# Design review: a minibinder for a PemK/MazF family toxin

The target was a type II toxin-antitoxin system PemK/MazF family toxin from unclassified Candidatus Micrarchaeota.

Target sequence: MKARKWQVWMVDMPAGKGHEQEGERPAIVAGGKNGLITAIPLTSEIKRAGFSHTLLIEPTKENGLLAESVALVFQLTSLDENRFKNQIGYVTGEHRETVDDLLKDLLKLN

Starting binder: LSEAQRRRIAELDKEARKYLKRLKELVKGNPRLLLLVEIIRGEYKQPPAASDYIQSVSLGRLLRRAAEKAGDEELKKVLEEFIEVAKQSKAVMQ

Backbone model:
């Protein structure tokens, strides 16, 4: 599979409606199958950290982010693998646990 | 949740709000940190959902890392107390 869970990629996000992200954005890979990759978009809009099912992430050498970013876990989406342009890093440490906890809560797997 | 679990959460939320009030005072001079503390305080203005506790633990840990880098021992200690309370709330909700 092109991308693996916890990698951070620059992704060409399709145009959407409502709260969906559009344009080239970093995203955290959550999984994938059959040529589709599921990912969580990131935004530099820090006030979004007040929304439910989000996670504020500081930039690190490992994750490749240039600035503080908010993972919009509630906008988990599945996209054609060709939209995933290049890897910039990977999520480490406690952030992996937090993302999993938020995904479990979002998807009612608890 | 059981009635006992709801009472436990109410006690934990009361304790957390006490720490959050102190945190607000400790970060008043730093607009960035104040913004983050106020986001957490907003989560506690009404009974938090499970996702609110998950997010509060994570944001508390981020703030603790900032306090460590700044060498601010008082802020770090209050954040450690808040994080512990939030973790207990998270555990009850799981």
């Amino acid at each position: 599979m092109k991308a693996r869970k916890w990698q951070v990629w620059m992704v060409d996000m399709p145009a959407g409606k409502g709260h969906e992200q559009e344009g080239e954005r970093p995203a955290i890979v959550a999984g994938g199958k059959n040529g589709l990759i599921t990912a969580i978009p990131l935004t530099s809009e820090i006030k979004r950290a007040g929304f439910s099912h989000t996670l504020l992430i500081e930039p690190t050498k490992e994750n490749g982010l240039l600035a503080e970013s908010v993972a919009l876990v509630f906008q988990l989406t599945s996209l054609d693998e060709n939209r995933f342009k290049n890897q910039i890093g990977y999520v480490t440490g406690e952030h992996r646990e937090t993302v999993d906890d938020l995904l479990k809560d979002l998807l009612k797997l608890n | 949740l059981s009635e006992a679990q709801r009472r436990r959460i109410a006690e934990l939320d009361k304790e957390a709000r006490k720490y959050l009030k102190r945190l607000k005072e400790l970060v008043k001079g730093n607009p960035r940190l104040l913004l983050l503390v106020e986001i957490i305080r907003g989560e506690y203005k009404q009974p938090p959902a499970a996702s609110d506790y998950i997010q509060s633990v994570s944001l508390g840990r981020l703030l603790r890392r900032a306090a460590e880098k700044a060498g601010d021992e008082e802020l770090k200690k209050v954040l450690e107390e808040f994080i512990e309370v939030a973790k207990q709330s998270k555990a009850v909700m799981q």

No experiment stands behind these structures or binding outcomes; all are predictions.

## Helix 3 and its surroundings

The first candidate, p.Asp52Phe, was predicted to favor binding. On binder helix 3, Asp52 had made no lasting contact, whereas the phenylalanine rested against target Ser52. The ring probably covered surface that the short, charged side chain had left unused. Although binder Leu36 lost contact with target Leu56, this became the best design so far.

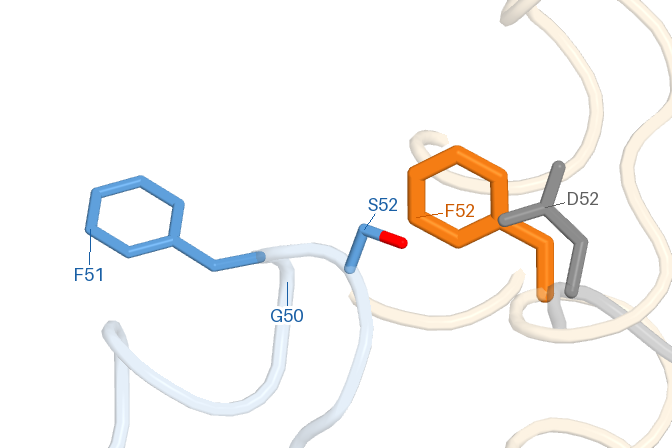
The change p.Asp52Phe beside target Gly50, Phe51 and Ser52, with the old side chain gray, the new one orange and target residues blue. Throughout, dashed lines are the polar contacts of just the one model drawn; the text counts only contacts that most of the models share.

The change p.Arg61Lys rendered the binder neither more nor less potent in the prediction. Lysine still lay against target Glu94 and formed a salt bridge to it, while binder Arg65 lost its own. The pairing apparently just changed hands, and Arg61 stayed.

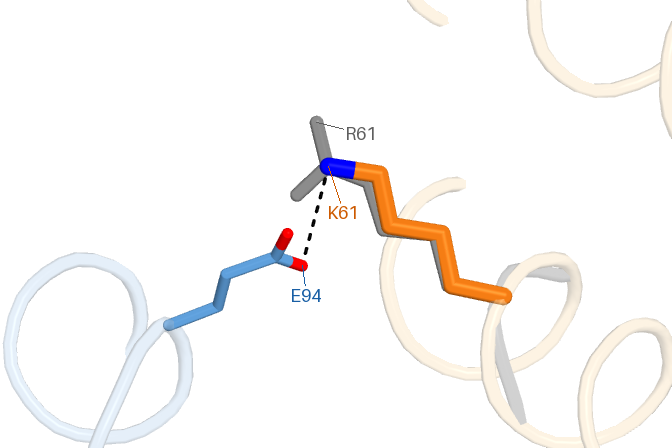
The change p.Arg61Lys beside target Glu94.

The expectation for p.Phe52Trp was essentially unchanged binding. The larger ring reached target Phe51 as well as Ser52, but that extra coverage brought no evident benefit, so phenylalanine was retained.

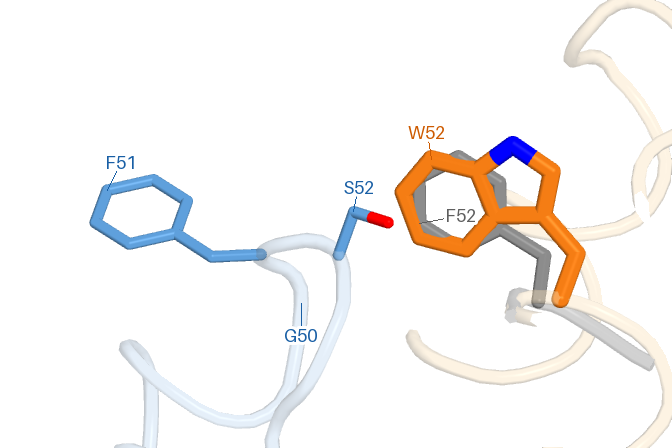
The change p.Phe52Trp beside target Gly50, Phe51 and Ser52.

Where p.Ile54Lys was made, predicted affinity fell steeply. Binder Ile54 had nestled against Asp101 and Leu102 on a target helix; with lysine, the binder could not be placed reliably. Despite the nearby acid, the site seemed to need compact nonpolar bulk, and the change was dropped.

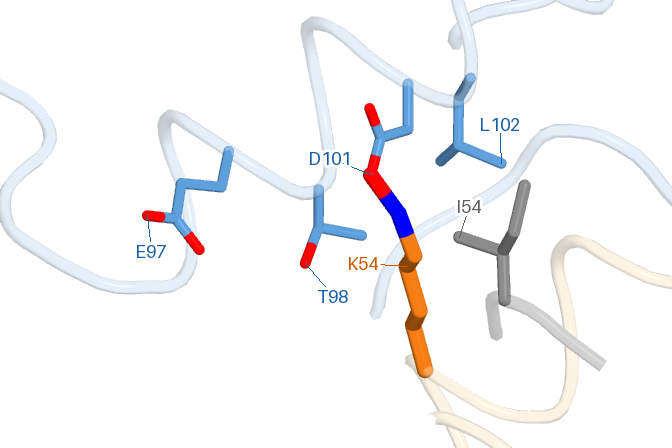
The change p.Ile54Lys beside target Glu97, Thr98, Asp101 and Leu102.

For p.Ser58Asn + p.Arg61Thr, the computed effect was unfavorable. Binder Ser58 had only grazed the target, while asparagine met target Leu55 and hydrogen-bonded to His95 and the Leu56 backbone. However, threonine gave up the contact with target Glu94, and binder Gln55 lost touch with target Leu102. New hydrogen bonds must repay the cost of displacing water, and these may not have. Neither change was isolated or kept.

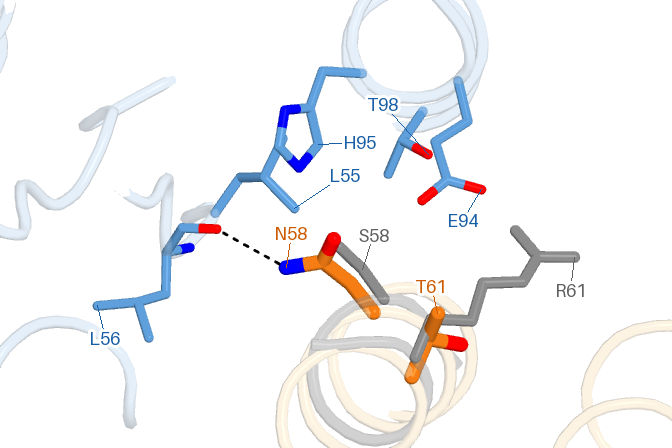
The changes p.Ser58Asn + p.Arg61Thr beside target Leu55, Leu56, Glu94 and His95.

Together, p.Ile39Leu + p.Gln55Tyr rendered the modelled binder far less potent and were discarded. Ile39, on binder helix 2, had touched target Ala49. Binder Gln55 had hydrogen-bonded to the backbone of target Ala49, Phe51, His53 and Thr54, while fitting against Ser52, Thr54 and Leu102. No trustworthy arrangement emerged for the new complex. Tyrosine probably could not replace an amide that both donates and accepts hydrogen bonds, though the leucine may also have contributed.

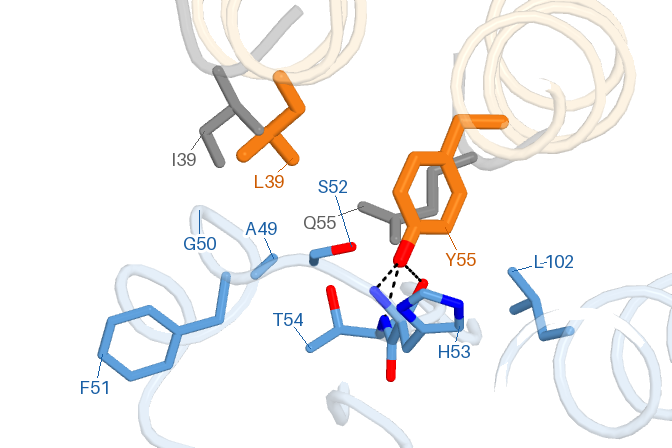
The changes p.Ile39Leu + p.Gln55Tyr beside target Ala49 through Thr54 and Leu102.

The prediction for p.Arg65Ser was much weaker binding. Arg65, on binder helix 3, had formed salt bridges with target Glu58 and Glu94, whereas serine found no stable partner. Spanning these acids likely required both length and positive charge, and arginine stayed.

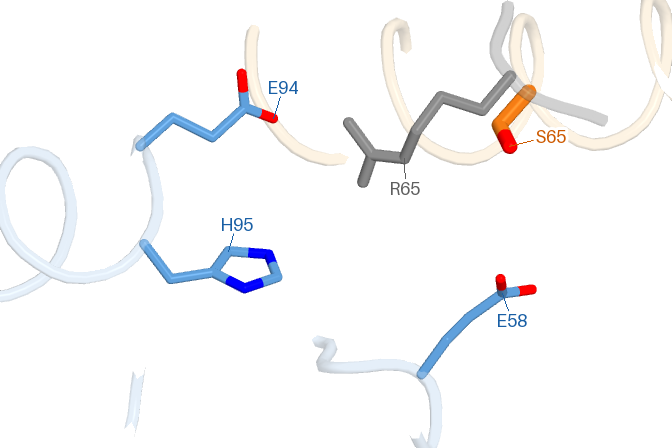
The change p.Arg65Ser beside target Glu58, Glu94 and His95.

With p.Gln55Ile + p.Ser58Asn, computed affinity dropped sharply, and the pair was set aside. The binder's placement was too uncertain to interpret new contacts. Isoleucine's side chain cannot hydrogen-bond to the target backbone as glutamine's had, which offered a plausible cause. Yet binder Asn58 had also appeared in an earlier unfavorable pair, so responsibility remained unresolved.

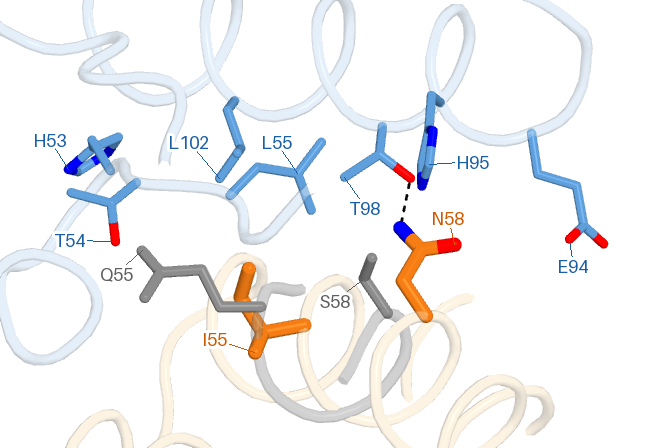
The changes p.Gln55Ile + p.Ser58Asn beside target His53, Thr54, Leu55, His95 and Leu102.

The predicted effect of p.Ser51Asn was neutral. Like serine at this helix 3 position, asparagine hydrogen-bonded to target Ser52 and leaned on His53. It also packed against target Ser52, while binder Gln55 lost that contact and binder Arg61 stopped packing against target Glu94. These shifts may have balanced out, and serine remained.

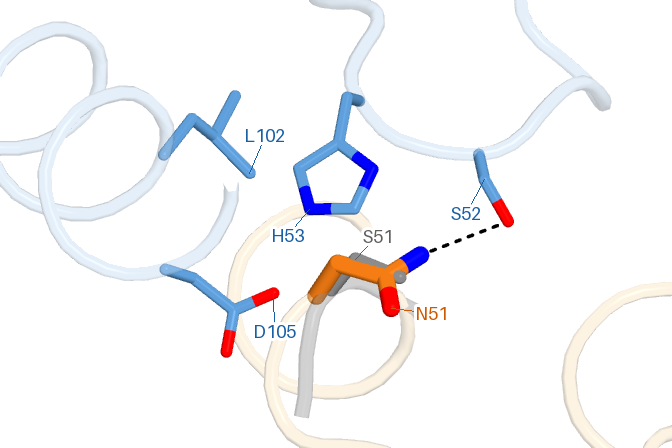
The change p.Ser51Asn beside target Ser52, His53, Leu102 and Asp105.

## The helix 2 flank

The pair p.Arg32Pro + p.Leu35Pro left predicted potency about the same. Binder Arg32 had lain against target Glu68 in a salt bridge, and binder Leu35 had touched target Lys47; neither proline held a contact. Those interactions therefore seemed dispensable. Proline usually disrupts helices, but may have been tolerated near the start of this one. Neither change was carried forward.

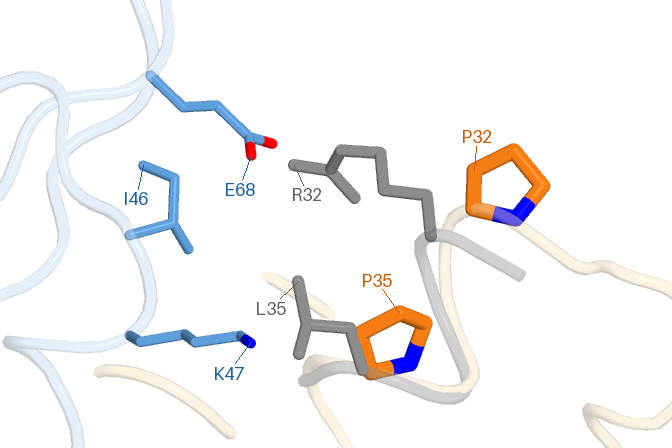
The changes p.Arg32Pro + p.Leu35Pro beside target Ile46, Lys47 and Glu68.

The candidate p.Leu36Phe + p.Glu43Phe was predicted to strengthen binding. Binder Leu36 had merely brushed target Ile46 and Leu56, whereas phenylalanine settled against target Leu56 and Glu68. Binder Glu43 had scarcely reached target Ala49 and Gly50, and its replacement lay on that glycine, where the absence of a side chain leaves backbone accessible to a flat ring. The rings plausibly filled loosely packed space, though their contributions could not be separated. Both joined Phe52 in the best design so far.

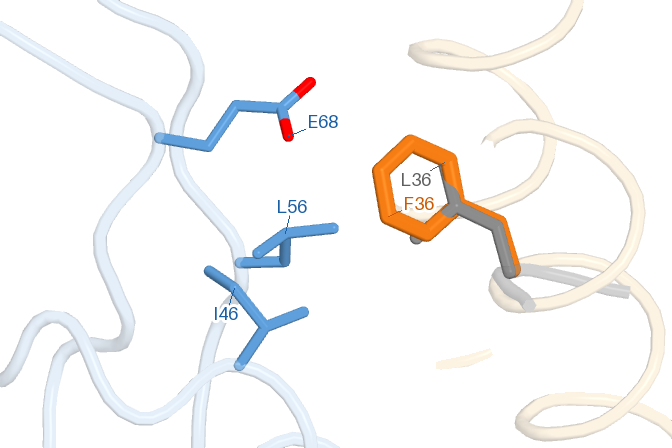
The change p.Leu36Phe beside target Ile46, Leu56 and Glu68.

## Binder position 51, helix 4 and the tail

Where p.Ser51Thr was made, modelled affinity was preserved. Threonine contacted target Ser52 and His53, exchanging the hydrogen bond to the former for one to the latter's backbone. Binder Gln55 gained a bond to the target Ala49 backbone but lost contact with Leu102. This looked like an even trade and was not adopted.

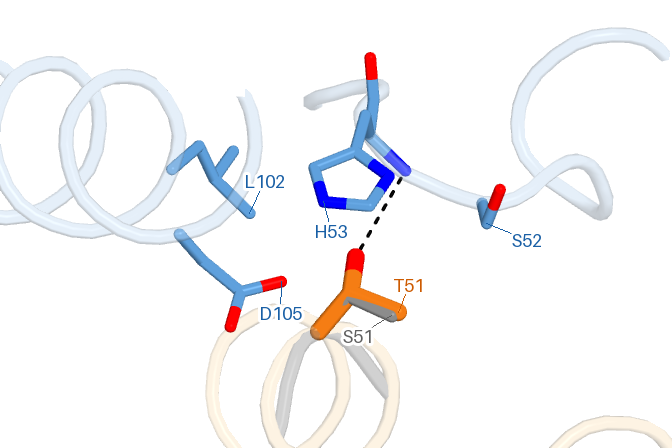
The change p.Ser51Thr beside target Ser52, His53, Leu102 and Asp105.

For p.Ser51Ala + p.Lys90Ala, the computed effect was strongly unfavorable. Binder Ala51 still touched target His53 but lacked the hydroxyl that had bonded to target Ser52. On binder helix 4, Ala90 forfeited the salt bridge to target Asp101. Either polar loss, or both together, could have explained the decline, and the original residues stayed.

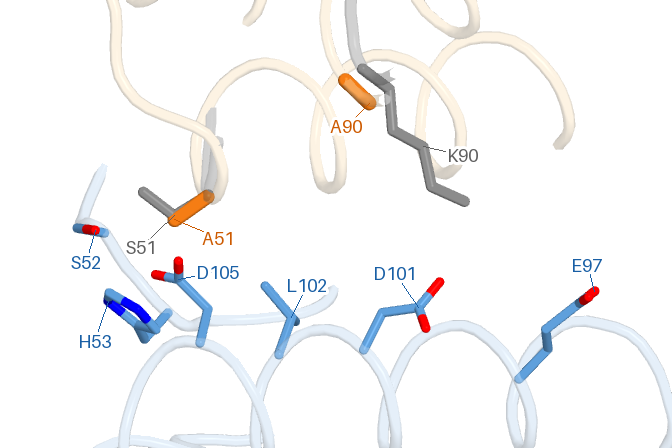
The changes p.Ser51Ala + p.Lys90Ala beside target Ser52, His53 and Asp101.

The change p.Gln94Lys made no appreciable difference to expected potency and was not kept. Neither residue at the binder's C-terminus engaged the target consistently, so the added charge presumably had little to act on.

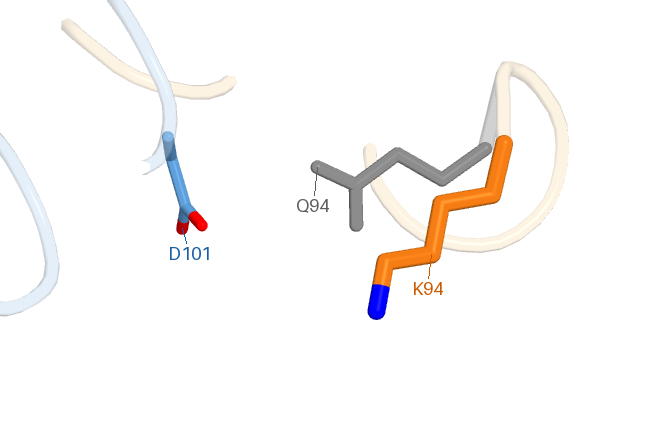
The change p.Gln94Lys shown with target Asp101.

## The faces of helices 2 and 3

The prediction for p.Arg32Met + p.Phe43Tyr was roughly unchanged binding. Methionine surrendered the salt bridge to target Glu68, while tyrosine covered target Ala49 and Gly50 and hydrogen-bonded to the Ala49 backbone. Binder Leu35 and Phe52 gained contacts with target Ile46 and Phe51, respectively; binder Phe36 and Gln55 lost theirs with target Glu68 and Ser52. Gains may have offset losses, and the best design so far stood.

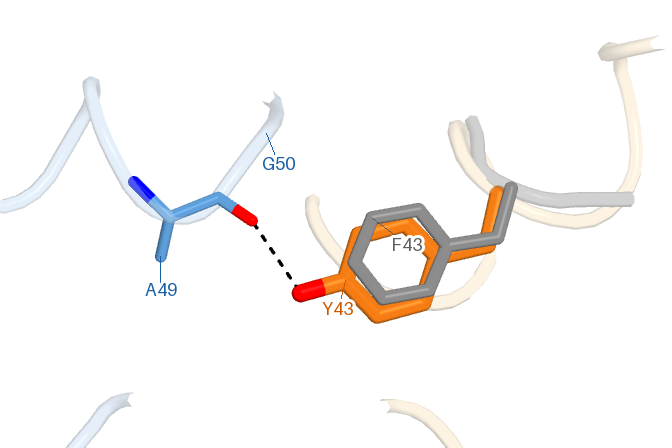
The change p.Phe43Tyr beside target Ala49 and Gly50.

When p.Ser51Asn was made alongside binder Phe36 and Phe43, predicted affinity held steady. Asparagine preserved the hydrogen bond to target Ser52 and the contact with His53, although binder Gln55 no longer packed against target Ser52. It again seemed an adequate substitute with no advantage, so serine stayed.

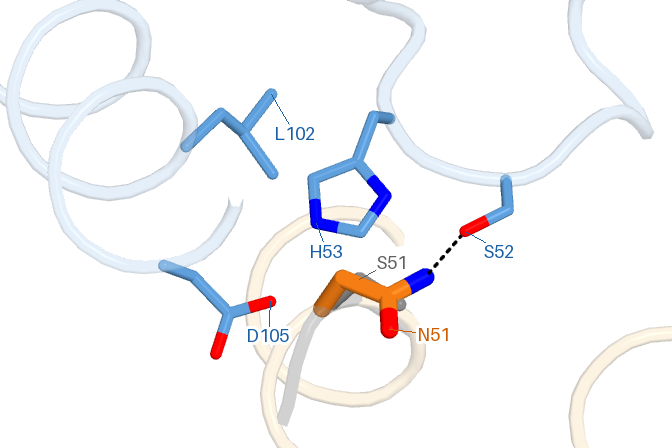
The change p.Ser51Asn beside target Ser52, His53, Leu102 and Asp105.

The modelled effect of p.Ile54Ser was highly unfavorable, and it was rejected. Serine only skimmed target Thr98, Asp101 and Leu102, where isoleucine had fitted against the latter two. Together with the lysine result, this suggested a need for nonpolar packing that neither a small polar nor a long charged side chain supplied.

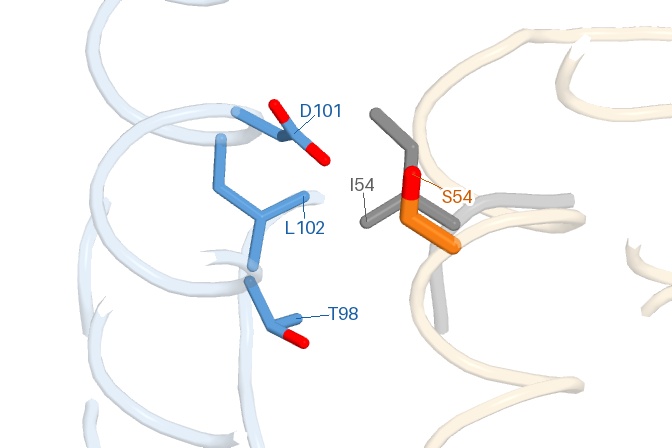
The change p.Ile54Ser beside target Thr98, Asp101 and Leu102.

## The whole interface

The best design overall carried p.Asp52Phe + p.Leu36Phe + p.Glu43Phe. It was predicted to bind far better than the starting binder, with a confidently modelled interface.

Final binder: LSEAQRRRIAELDKEARKYLKRLKELVKGNPRLLLFVEIIRGFYKQPPAASFYIQSVSLGRLLRRAAEKAGDEELKKVLEEFIEVAKQSKAVMQ

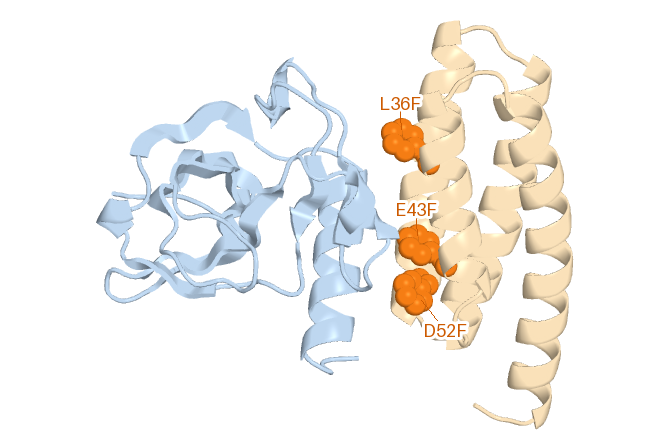
The final complex, with the target pale blue, the binder pale orange and side chains that differ from the start as orange spheres.

The predictions favored a binder anchored by helix 3: nonpolar Ile54 against target Asp101 and Leu102, the Gln55 amide bonded to the target backbone around Phe51 to Thr54, and long, positive Arg65 between target Glu58 and Glu94. They also favored keeping a small hydrogen-bonding residue at binder position 51 and Lys90 opposite target Asp101. The evidence for needing binder Gln55, Lys90 and a polar position 51 came only from paired changes.

Around that core, predicted gains came from aromatic rings at poorly engaged binder positions: 52 against target Ser52, and 36 and 43 together against target Leu56, Glu68 and Gly50. Larger rings at binder positions 52 and 43 showed no further benefit, and the Arg32 salt bridge appeared optional. The predictions argued against polar residues at binder position 54, a short neutral residue at 65, and the combinations that replaced Gln55 or introduced Asn58.